# Designing a minibinder for a Spongiibacteraceae polyketide cyclase/dehydrase

The target was a polyketide cyclase/dehydrase and lipid transport protein from Spongiibacteraceae.

Target sequence: MIIATFIDNGWTRKMVNVHLARDFDIAADKVWALLEDFGNISWAPGIDKTEVIGEGVGMTRRLHIAGMEPIDEVLTAMDKSAMTFSYNIPRGIPMPVTDYSANAKVTPLGEGRCHVDWYGRAEPVGISEKELGAMLTGTYEMLLQWIHDHLTAA

Starting binder: MTKEEVLKEFLEKLKKMNKGALEMYRGNPAFMKAMFRYQARADGVEITEEEAEEMYERIKEALKKLLEER

Co-folded model of the target and the binder:
């Protein structure tokens, strides 16, 4: 089978793509309410300070973690009815990558349950595709657990 | 630099990290191991996946102690 590649230099990139999903015993609207408030990153522990720049698509959440350069996460798309959003990290990404972007989707499962998908992609810089895949997988496992723990805390 | 020296350098960097950054490493071993190997390569030292796994126990113990101090 031959896969037609239209250009050697534009649309074909060596991107690592990662997908992680988790079912929650938490209603979709509760998970989405947390995630749609892009400027509120309080569900992720270990951030010393967050600055919110702008509103809506194009807004930045600037994350300060002592000992690191600030991380700028920029909202690039949001569809509230589909419960999806996308973001990139144009500055301060704490991984040896370029062109990082991610998106997430919340899907109702009924009876106070939901399914959360998290997708990420990046081009590795100085690390293998396997290493980057493992890094992103572990990152998304961790953030999905943080979301769960935040929403179930007493 | 030797492999032991790059590991020692990495451990010194951990001491300067705050609780949140240390928790990120503790919660994501694959991330931490990849960062260790990447930083070693910048110093001209190739650490294999197997070597990083062997050194991981030392890094994990250091993380535990540093987090207990916070």
């Amino acid at each position: 089978m031959i896969i037609a590649t239209f250009i050697d230099n534009g649309w074909t990139r060596k991107m690592v793509n990662v997908h992680l999903a988790r079912d929650f015993d938490i209603a979709a609207d509760k998970v989405w309410a947390l995630l749609e408030d892009f400027g509120n990153i309080s569900w992720a522990p270990g951030i010393d300070k967050t600055e919110v720049i702008g509103e809506g698509v194009g807004m930045t959440r600037r994350l300060h973690i002592a000992g690191m350069e600030p991380i700028d996460e920029v909202l690039t798309a949001m569809d509230k009815s589909a419960m999806t959003f996308s973001y990139n990290i144009p500055r301060g990404i704490p991984m040896p990558v370029t062109d990082y972007s991610a998106n997430a989707k919340v899907t109702p499962l009924g009876e106070g349950r939901c399914h959360v998908d998290w997708y990420g992609r990046a081009e590795p810089v100085g690390i293998s595709e396997k290493e980057l895949g493992a890094m992103l997988t572990g990152t998304y496992e961790m953030l999905l657990q943080w979301i769960h723990d935040h929403l179930t805390a007493a | 630099m030797t492999k032991e020296e790059v590991l020692k350098e990495f451990l010194e960097k951990l001491k300067k990290m705050n609780k949140g950054a240390l928790e990120m490493y503790r919660g994501n071993p694959a991330f931490m191991k990849a960062m260790f190997r990447y930083q070693a390569r910048a110093d001209g030292v190739e650490i294999t996946e197997e070597e990083a796994e062997e050194m991981y126990e030392r890094i994990k113990e250091a993380l535990k102690k540093l987090l207990e101090e916070r």

Every structure and effect described here came from a computational prediction rather than a measurement.

## Helix 3 and the target's methionines

The first variant combined G20L and F31Q and was likely a poorer binder than the starting design, which served as the reference. The binder's Gly20, in helix 2, had only grazed the target's Gly46, while Phe31, in helix 3, had rested against the target's Met95 and Met135. The variant could not be placed on the target with confidence, so its contacts were unknown. Leucine may have crowded the loop at Gly46, or polar glutamine may have suited the greasy methionines poorly.

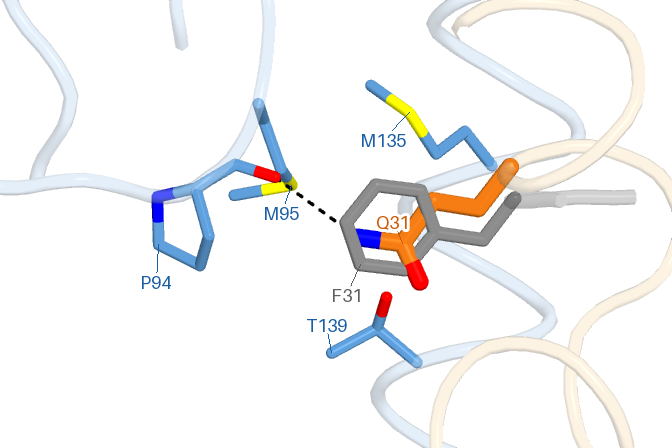
F31Q with the target's Pro94, Met95, Met135 and Thr139; in the close-ups, the old side chain is gray, the new one orange and the target's residues blue. Dashes in these pictures mark polar contacts in a single prediction; the discussion ignores those that don't recur across predictions.

With F31I and R41S, predicted affinity decreased relative to the reference, and again no reliable complex emerged. The binder's Arg41, also in helix 3, had hydrogen-bonded to the backbone of the target's Gly126, a reach that serine probably could not match. Isoleucine kept position 31 hydrophobic but replaced a flat ring with a side chain that branches close to the backbone. Either mutation could have been responsible.

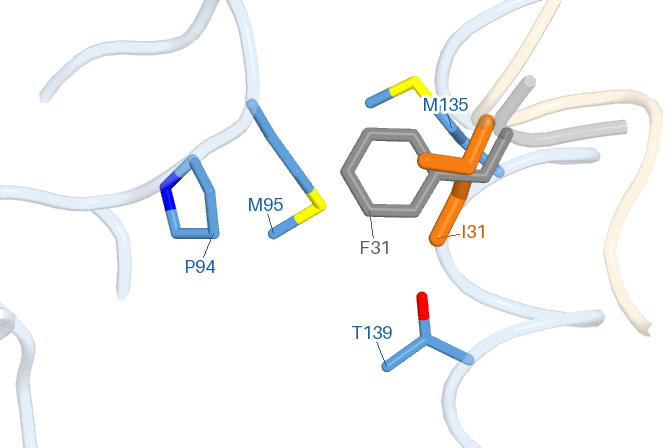
F31I beside the target's Pro94, Met95, Met135 and Thr139.

Predicted binding with F31L alone held. Leucine lay against the target's Met95 and Met135 just as phenylalanine had, suggesting that this patch did not require an aromatic ring. Elsewhere, the binder's Tyr38 lost contact with the target's Gly126 and Ile127, while Ala34 picked up Ile127. The starting design remained the reference.

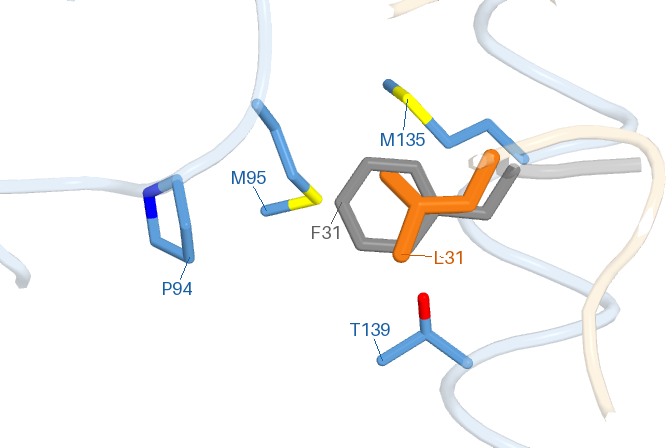
F31L beside the target's Pro94, Met95, Met135 and Thr139.

The Y38K variant was predicted to perform far better than the reference. In helix 3, Tyr38 had lain across the target's Pro96, Gly126 and Ile127, whereas lysine kept only the Pro96 contact. Farther away, the binder's Asn18 gained a hydrogen bond to the backbone of the target's Gly46, and Met24 settled against Thr139. Local contacts alone did not explain the gain, but a slender, flexible side chain may have let the whole binder seat better than a rigid ring did. Y38K was carried forward in the new reference.

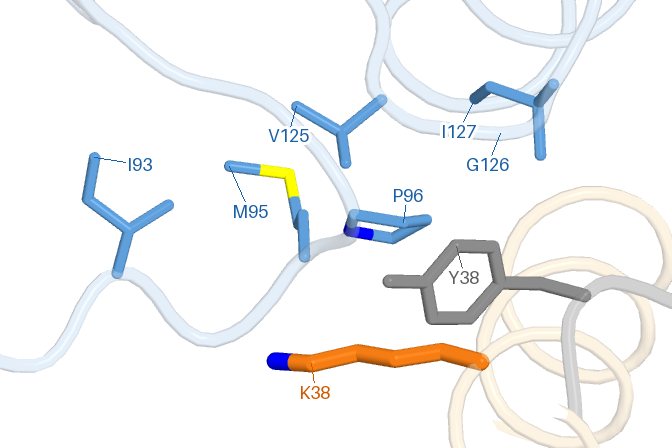
Y38K with the target's Ile93, Met95, Pro96, Val125, Gly126 and Ile127.

## The binder's loops and their neighbors

Next came N28S, which was predicted to bind far more loosely than the reference. From the loop before helix 3, the binder's Asn28 had hydrogen-bonded to the target's Thr139 and the backbone of Met135, while lying against Gly138. With serine, no dependable binding arrangement was found. A glycine leaves the surface of a helix open to close approach, and asparagine's amide can both donate and accept hydrogen bonds there. Serine's shorter hydroxyl side chain probably could not bridge the same partners.

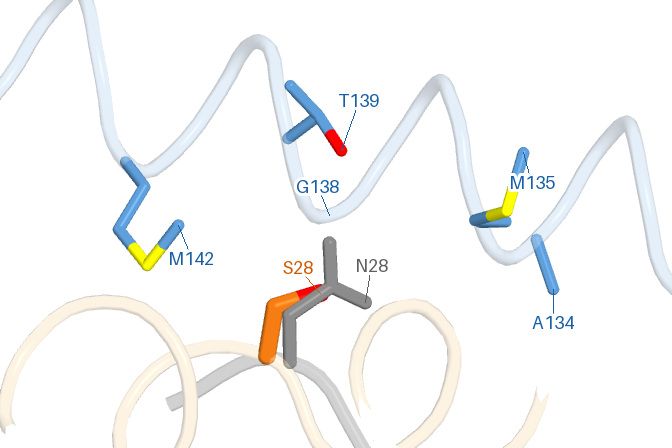
N28S with the target's Ala134, Met135, Gly138, Thr139 and Met142.

M17H left the binder likely on par with the reference. Met17, in the loop after helix 1, had made no consistent contact. Histidine hydrogen-bonded to the backbone of the target's Ala66 and leaned on Met68, but the binder's Met24 and Met35 lost their contacts with the target's Thr139 and Pro94, respectively. Gains and losses may have cancelled, and the mutation was not adopted at this point.

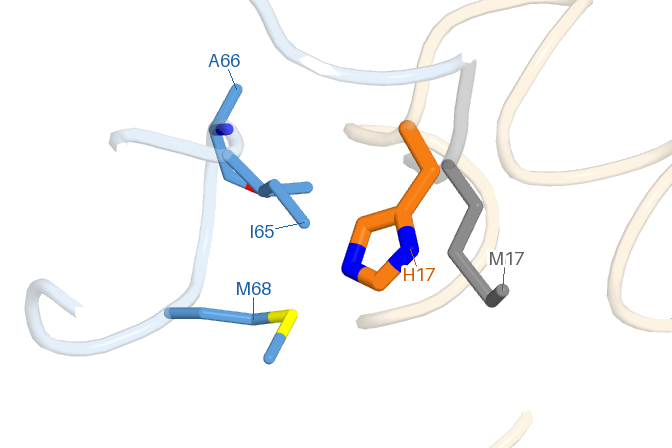
M17H near the target's Ile65, Ala66 and Met68.

Following K16I and R41K, predicted affinity fell sharply, and the model gave no trustworthy complex. The binder's Lys16, in helix 1, had merely brushed the target's Ala66, while Arg41 had touched Gly126 and bonded to its backbone. Lysine preserves arginine's charge but lacks its reach and its broad hydrogen-bonding group. That was a plausible cause, although the isoleucine at position 16 could also have done the damage.

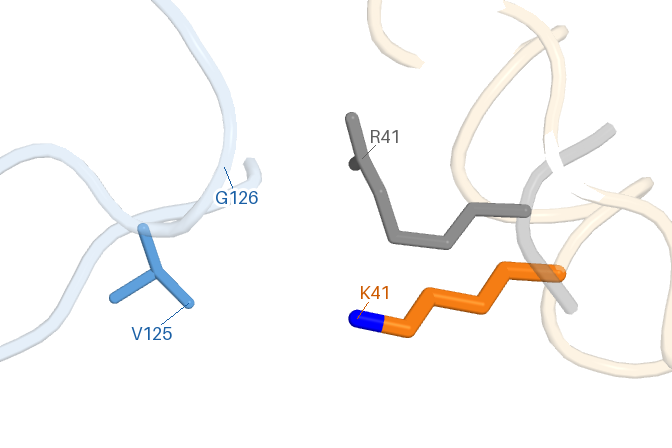
R41K beside the target's Val125 and Gly126.

## Helix 3 from Ala30 to Lys38

With F31L and A34G together, modelled binding held. Leu31 kept the target's Met135 but lost Met95. Ala34 had sat against the target's Pro96, and glycine, lacking the methyl group, only skimmed Pro96 and Met135. Neighbors may have compensated, since the binder's Met35 reached the target's Met95 and Lys38 hydrogen-bonded to that residue's backbone. Smaller side chains were tolerated here, but the reference did not change.

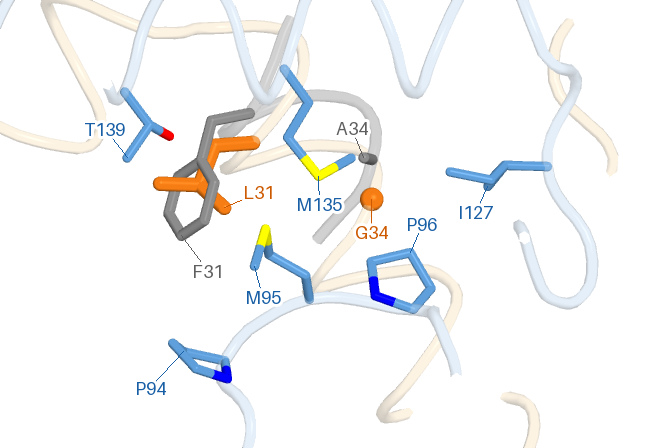
F31L and A34G with the target's Pro94, Met95, Pro96, Ile127, Met135 and Thr139.

The variant carrying A34L and K38Y was predicted to perform far worse than the reference. Leu34 left the target's Pro96 for Ile127, Glu131 and Met135, while Tyr38 touched Pro96 as lysine had. The binder's Met24 also slipped off the target's Thr139. Restoring tyrosine undid the earlier favorable mutation and might have explained the loss by itself, so leucine could not be judged separately. Its wider contacts evidently did not rescue the design.

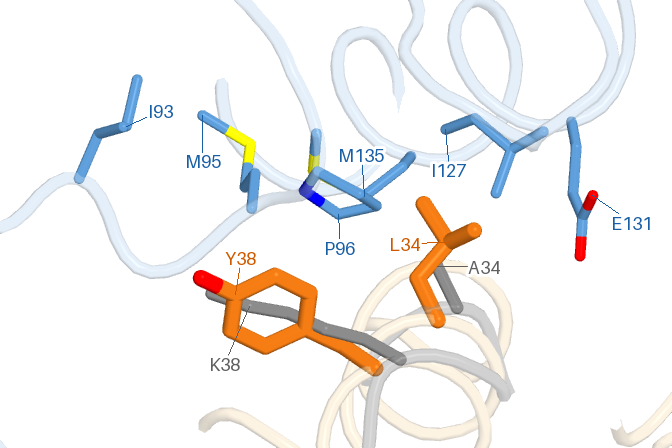
A34L and K38Y with the target's Ile93, Met95, Pro96, Ile127, Glu131 and Met135.

K16M was then paired with A30E, giving a much looser predicted binder that could not be positioned reliably. The binder's Ala30 had nestled against the target's Ala134 and Met135. Glutamate would bring a negative charge to that nonpolar spot, about a helical turn from the target's Glu131, which offered a reasonable explanation. However, Lys16 had been replaced too, and its slight contact with the target's Ala66 did not prove it dispensable.

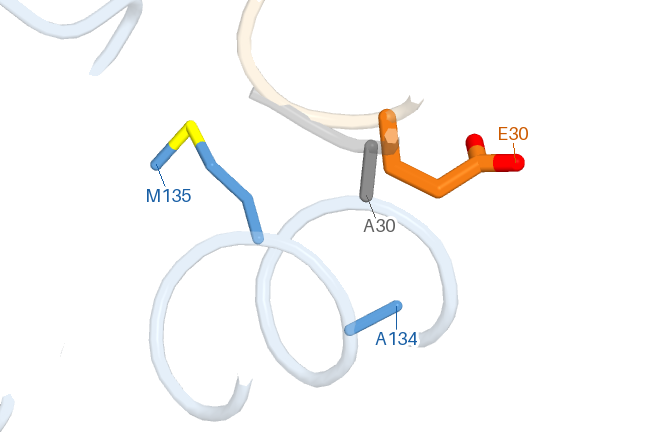
A30E facing the target's Ala134 and Met135.

F31I with A34G made what was likely a far poorer binder than the reference. Ile31 contacted the target's Met135 and Thr139 in place of Met95 and Met135, and Gly34 again only grazed Pro96 and Met135. The binder's Asn28 lost its hydrogen bonds to the target's Met135 and Thr139. Because F31L with A34G had been tolerated, this comparison isolated isoleucine against leucine. The two are the same size, so shape was the probable cause: isoleucine's early branch may have disturbed the seating of nearby Asn28.

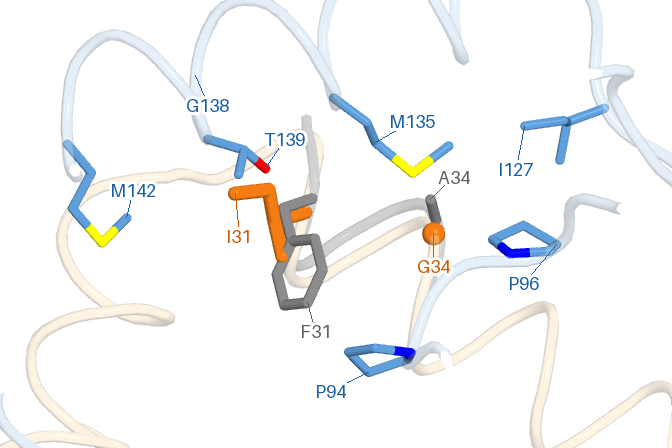
F31I and A34G with the target's Pro94, Pro96, Ile127, Met135, Gly138, Thr139 and Met142.

After G20T and K38I, computed affinity decreased steeply, leaving no credible complex to inspect. The binder's Gly20 had lain just within reach of the target's Pro45 and Gly46, and Lys38 had rested on Pro96. Threonine added bulk where there may have been little room, while isoleucine removed lysine's length, flexibility and charge. Both are also less favorable in helices than unbranched residues such as alanine. Their effects could not be separated.

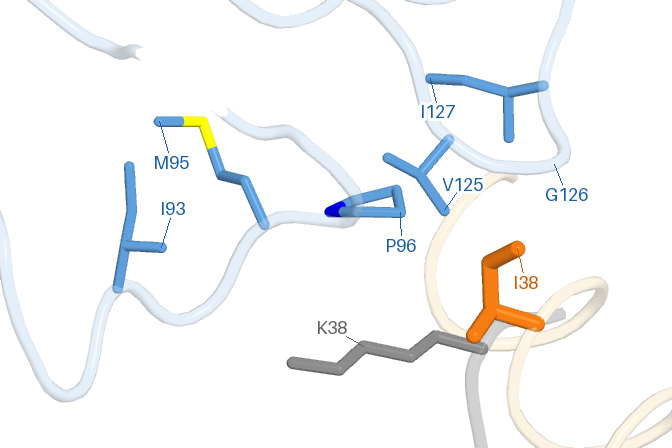
K38I with the target's Ile93, Met95, Pro96, Val125, Gly126 and Ile127.

Predicted binding with A30L and M35Y worsened. Leu30 kept alanine's contacts with the target's Ala134 and Met135, and Tyr35 kept methionine's contact with Pro94 while adding Met68. Yet the binder's Asn28 lost both its bond to the backbone of the target's Met135 and its contact with Gly138. One or both larger side chains may have levered that loop away, trading a well-placed polar interaction for less useful packing.

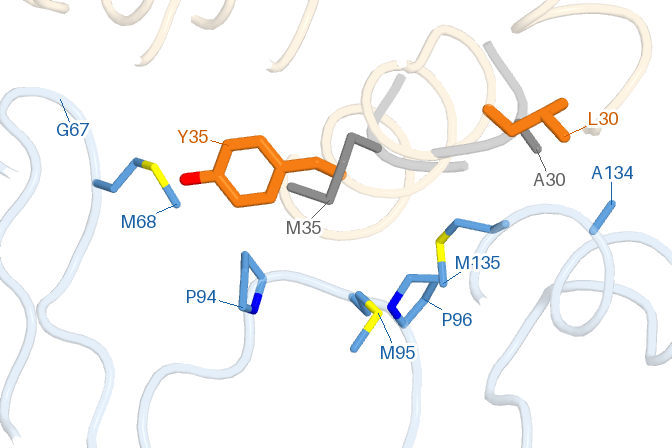
M35Y and A30L with the target's Gly67, Met68, Pro94, Met95, Pro96, Ala134 and Met135.

The variant with N28Q and A34I was expected to perform far worse than the reference, and its placement was too uncertain to read. Glutamine retained the amide that Asn28 had offered to the target's Met135 and Thr139, but extended it by one carbon. Together with the serine result, this was consistent with a need for asparagine's exact length. The inference remained tentative, because isoleucine might equally have crowded the target's Pro96, where Ala34 had fitted.

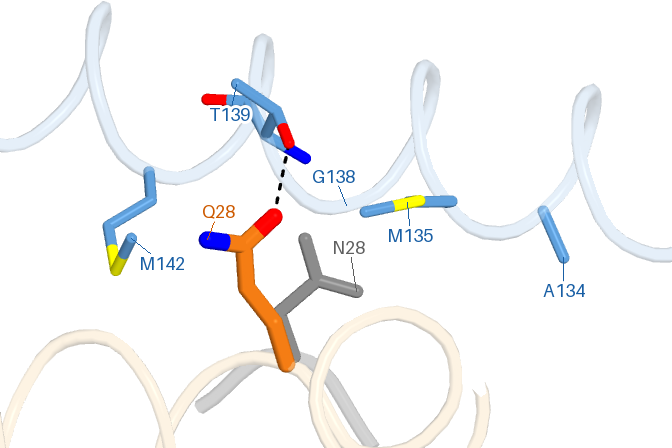
N28Q with the target's Ala134, Met135, Gly138, Thr139 and Met142.

## Helix 2 and the loop leading into it

N18T, evaluated alone, gave a far looser predicted binder than the reference. The binder's Asn18 had lain against the target's Gly46, hydrogen-bonding to its backbone and to Asp48 on the adjoining strand. Threonine made no steady contact, and the binder's Met24 lost the target's Thr139 as well. A short, branched side chain apparently could not stand in for the amide, so being polar was not enough.

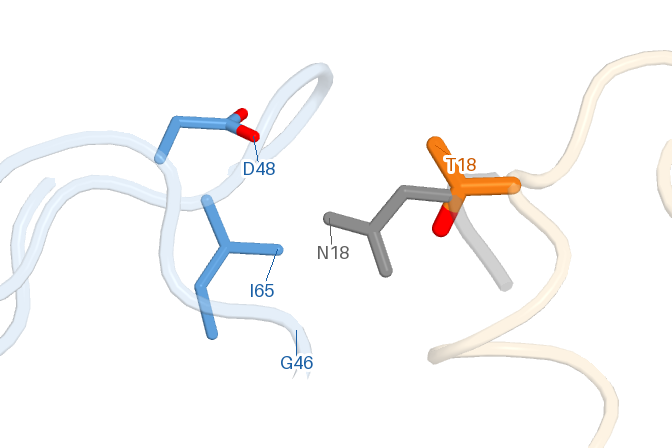
N18T near the target's Gly46, Asp48 and Ile65.

M17H combined with M24F was likely a better binder than the reference. His17 again bonded to the backbone of the target's Ala66 and touched Met68. In helix 2, Phe24 covered the target's Thr139, Met142 and Trp146, as methionine had. The binder's Lys38 gained contact with the target's Met95, while Asn18 gave up its bond to the Gly46 backbone but kept Asp48. Since M17H alone had been neutral, the gain pointed to M24F, either by itself or in concert with histidine. A broad, rigid ring may have filled this largely hydrophobic patch more snugly. Both mutations were kept.

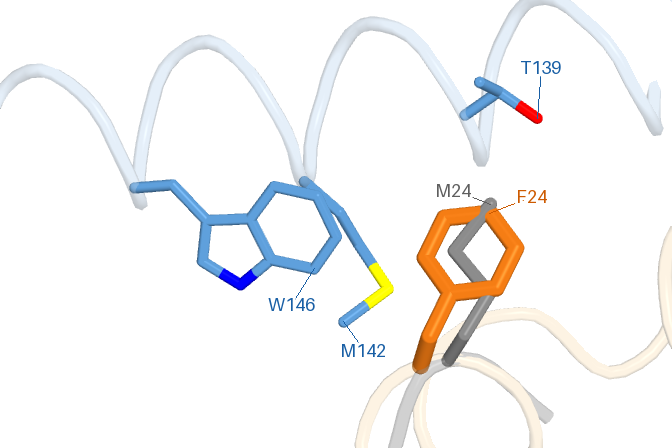
M24F against the target's Thr139, Met142 and Trp146.

## The whole interface

The best design carried M17H, M24F and Y38K. It had a confidently modelled interface and was predicted to bind far better than the starting design.

Final binder: MTKEEVLKEFLEKLKKHNKGALEFYRGNPAFMKAMFRKQARADGVEITEEEAEEMYERIKEALKKLLEER

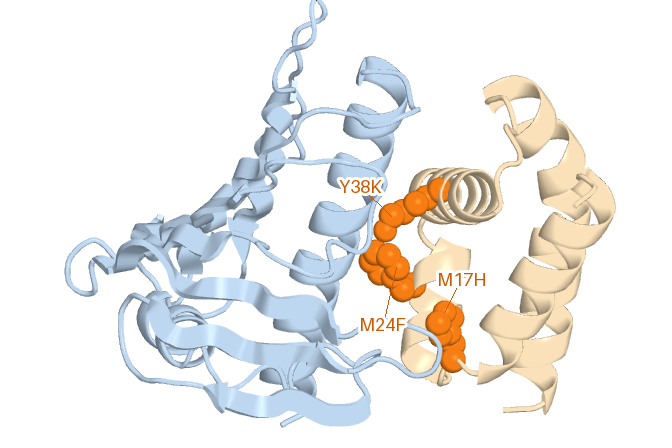
The final complex, with the target pale blue, the binder pale orange and the side chains that differ from the start shown as orange spheres.

The predictions favored a hydrophobic center flanked by precisely placed hydrogen bonds. The clearest polar requirements were the binder's Asn18, facing the target's Gly46 and Asp48, and Asn28, facing Met135 and Thr139. In the center, they favored phenylalanine or leucine at position 31 against the target's methionines, and Phe24 against Met142 and Trp146, tested only alongside His17. At position 38, flexible lysine over the target's Pro96 was strongly preferred to tyrosine. The binder's Arg37 supplied a salt bridge to the target's Glu131 throughout the path from the starting complex to the final one, at least at both ends, but was never varied.

The predictions argued most directly against serine at 28, threonine at 18 and isoleucine at 31. With less certainty, since these mutations came in pairs, they favored keeping Lys16, Met35 and Arg41, keeping positions 20, 30 and 34 small, and avoiding a negative charge at 30. Above all, they favored packing that left both asparagines seated on the target.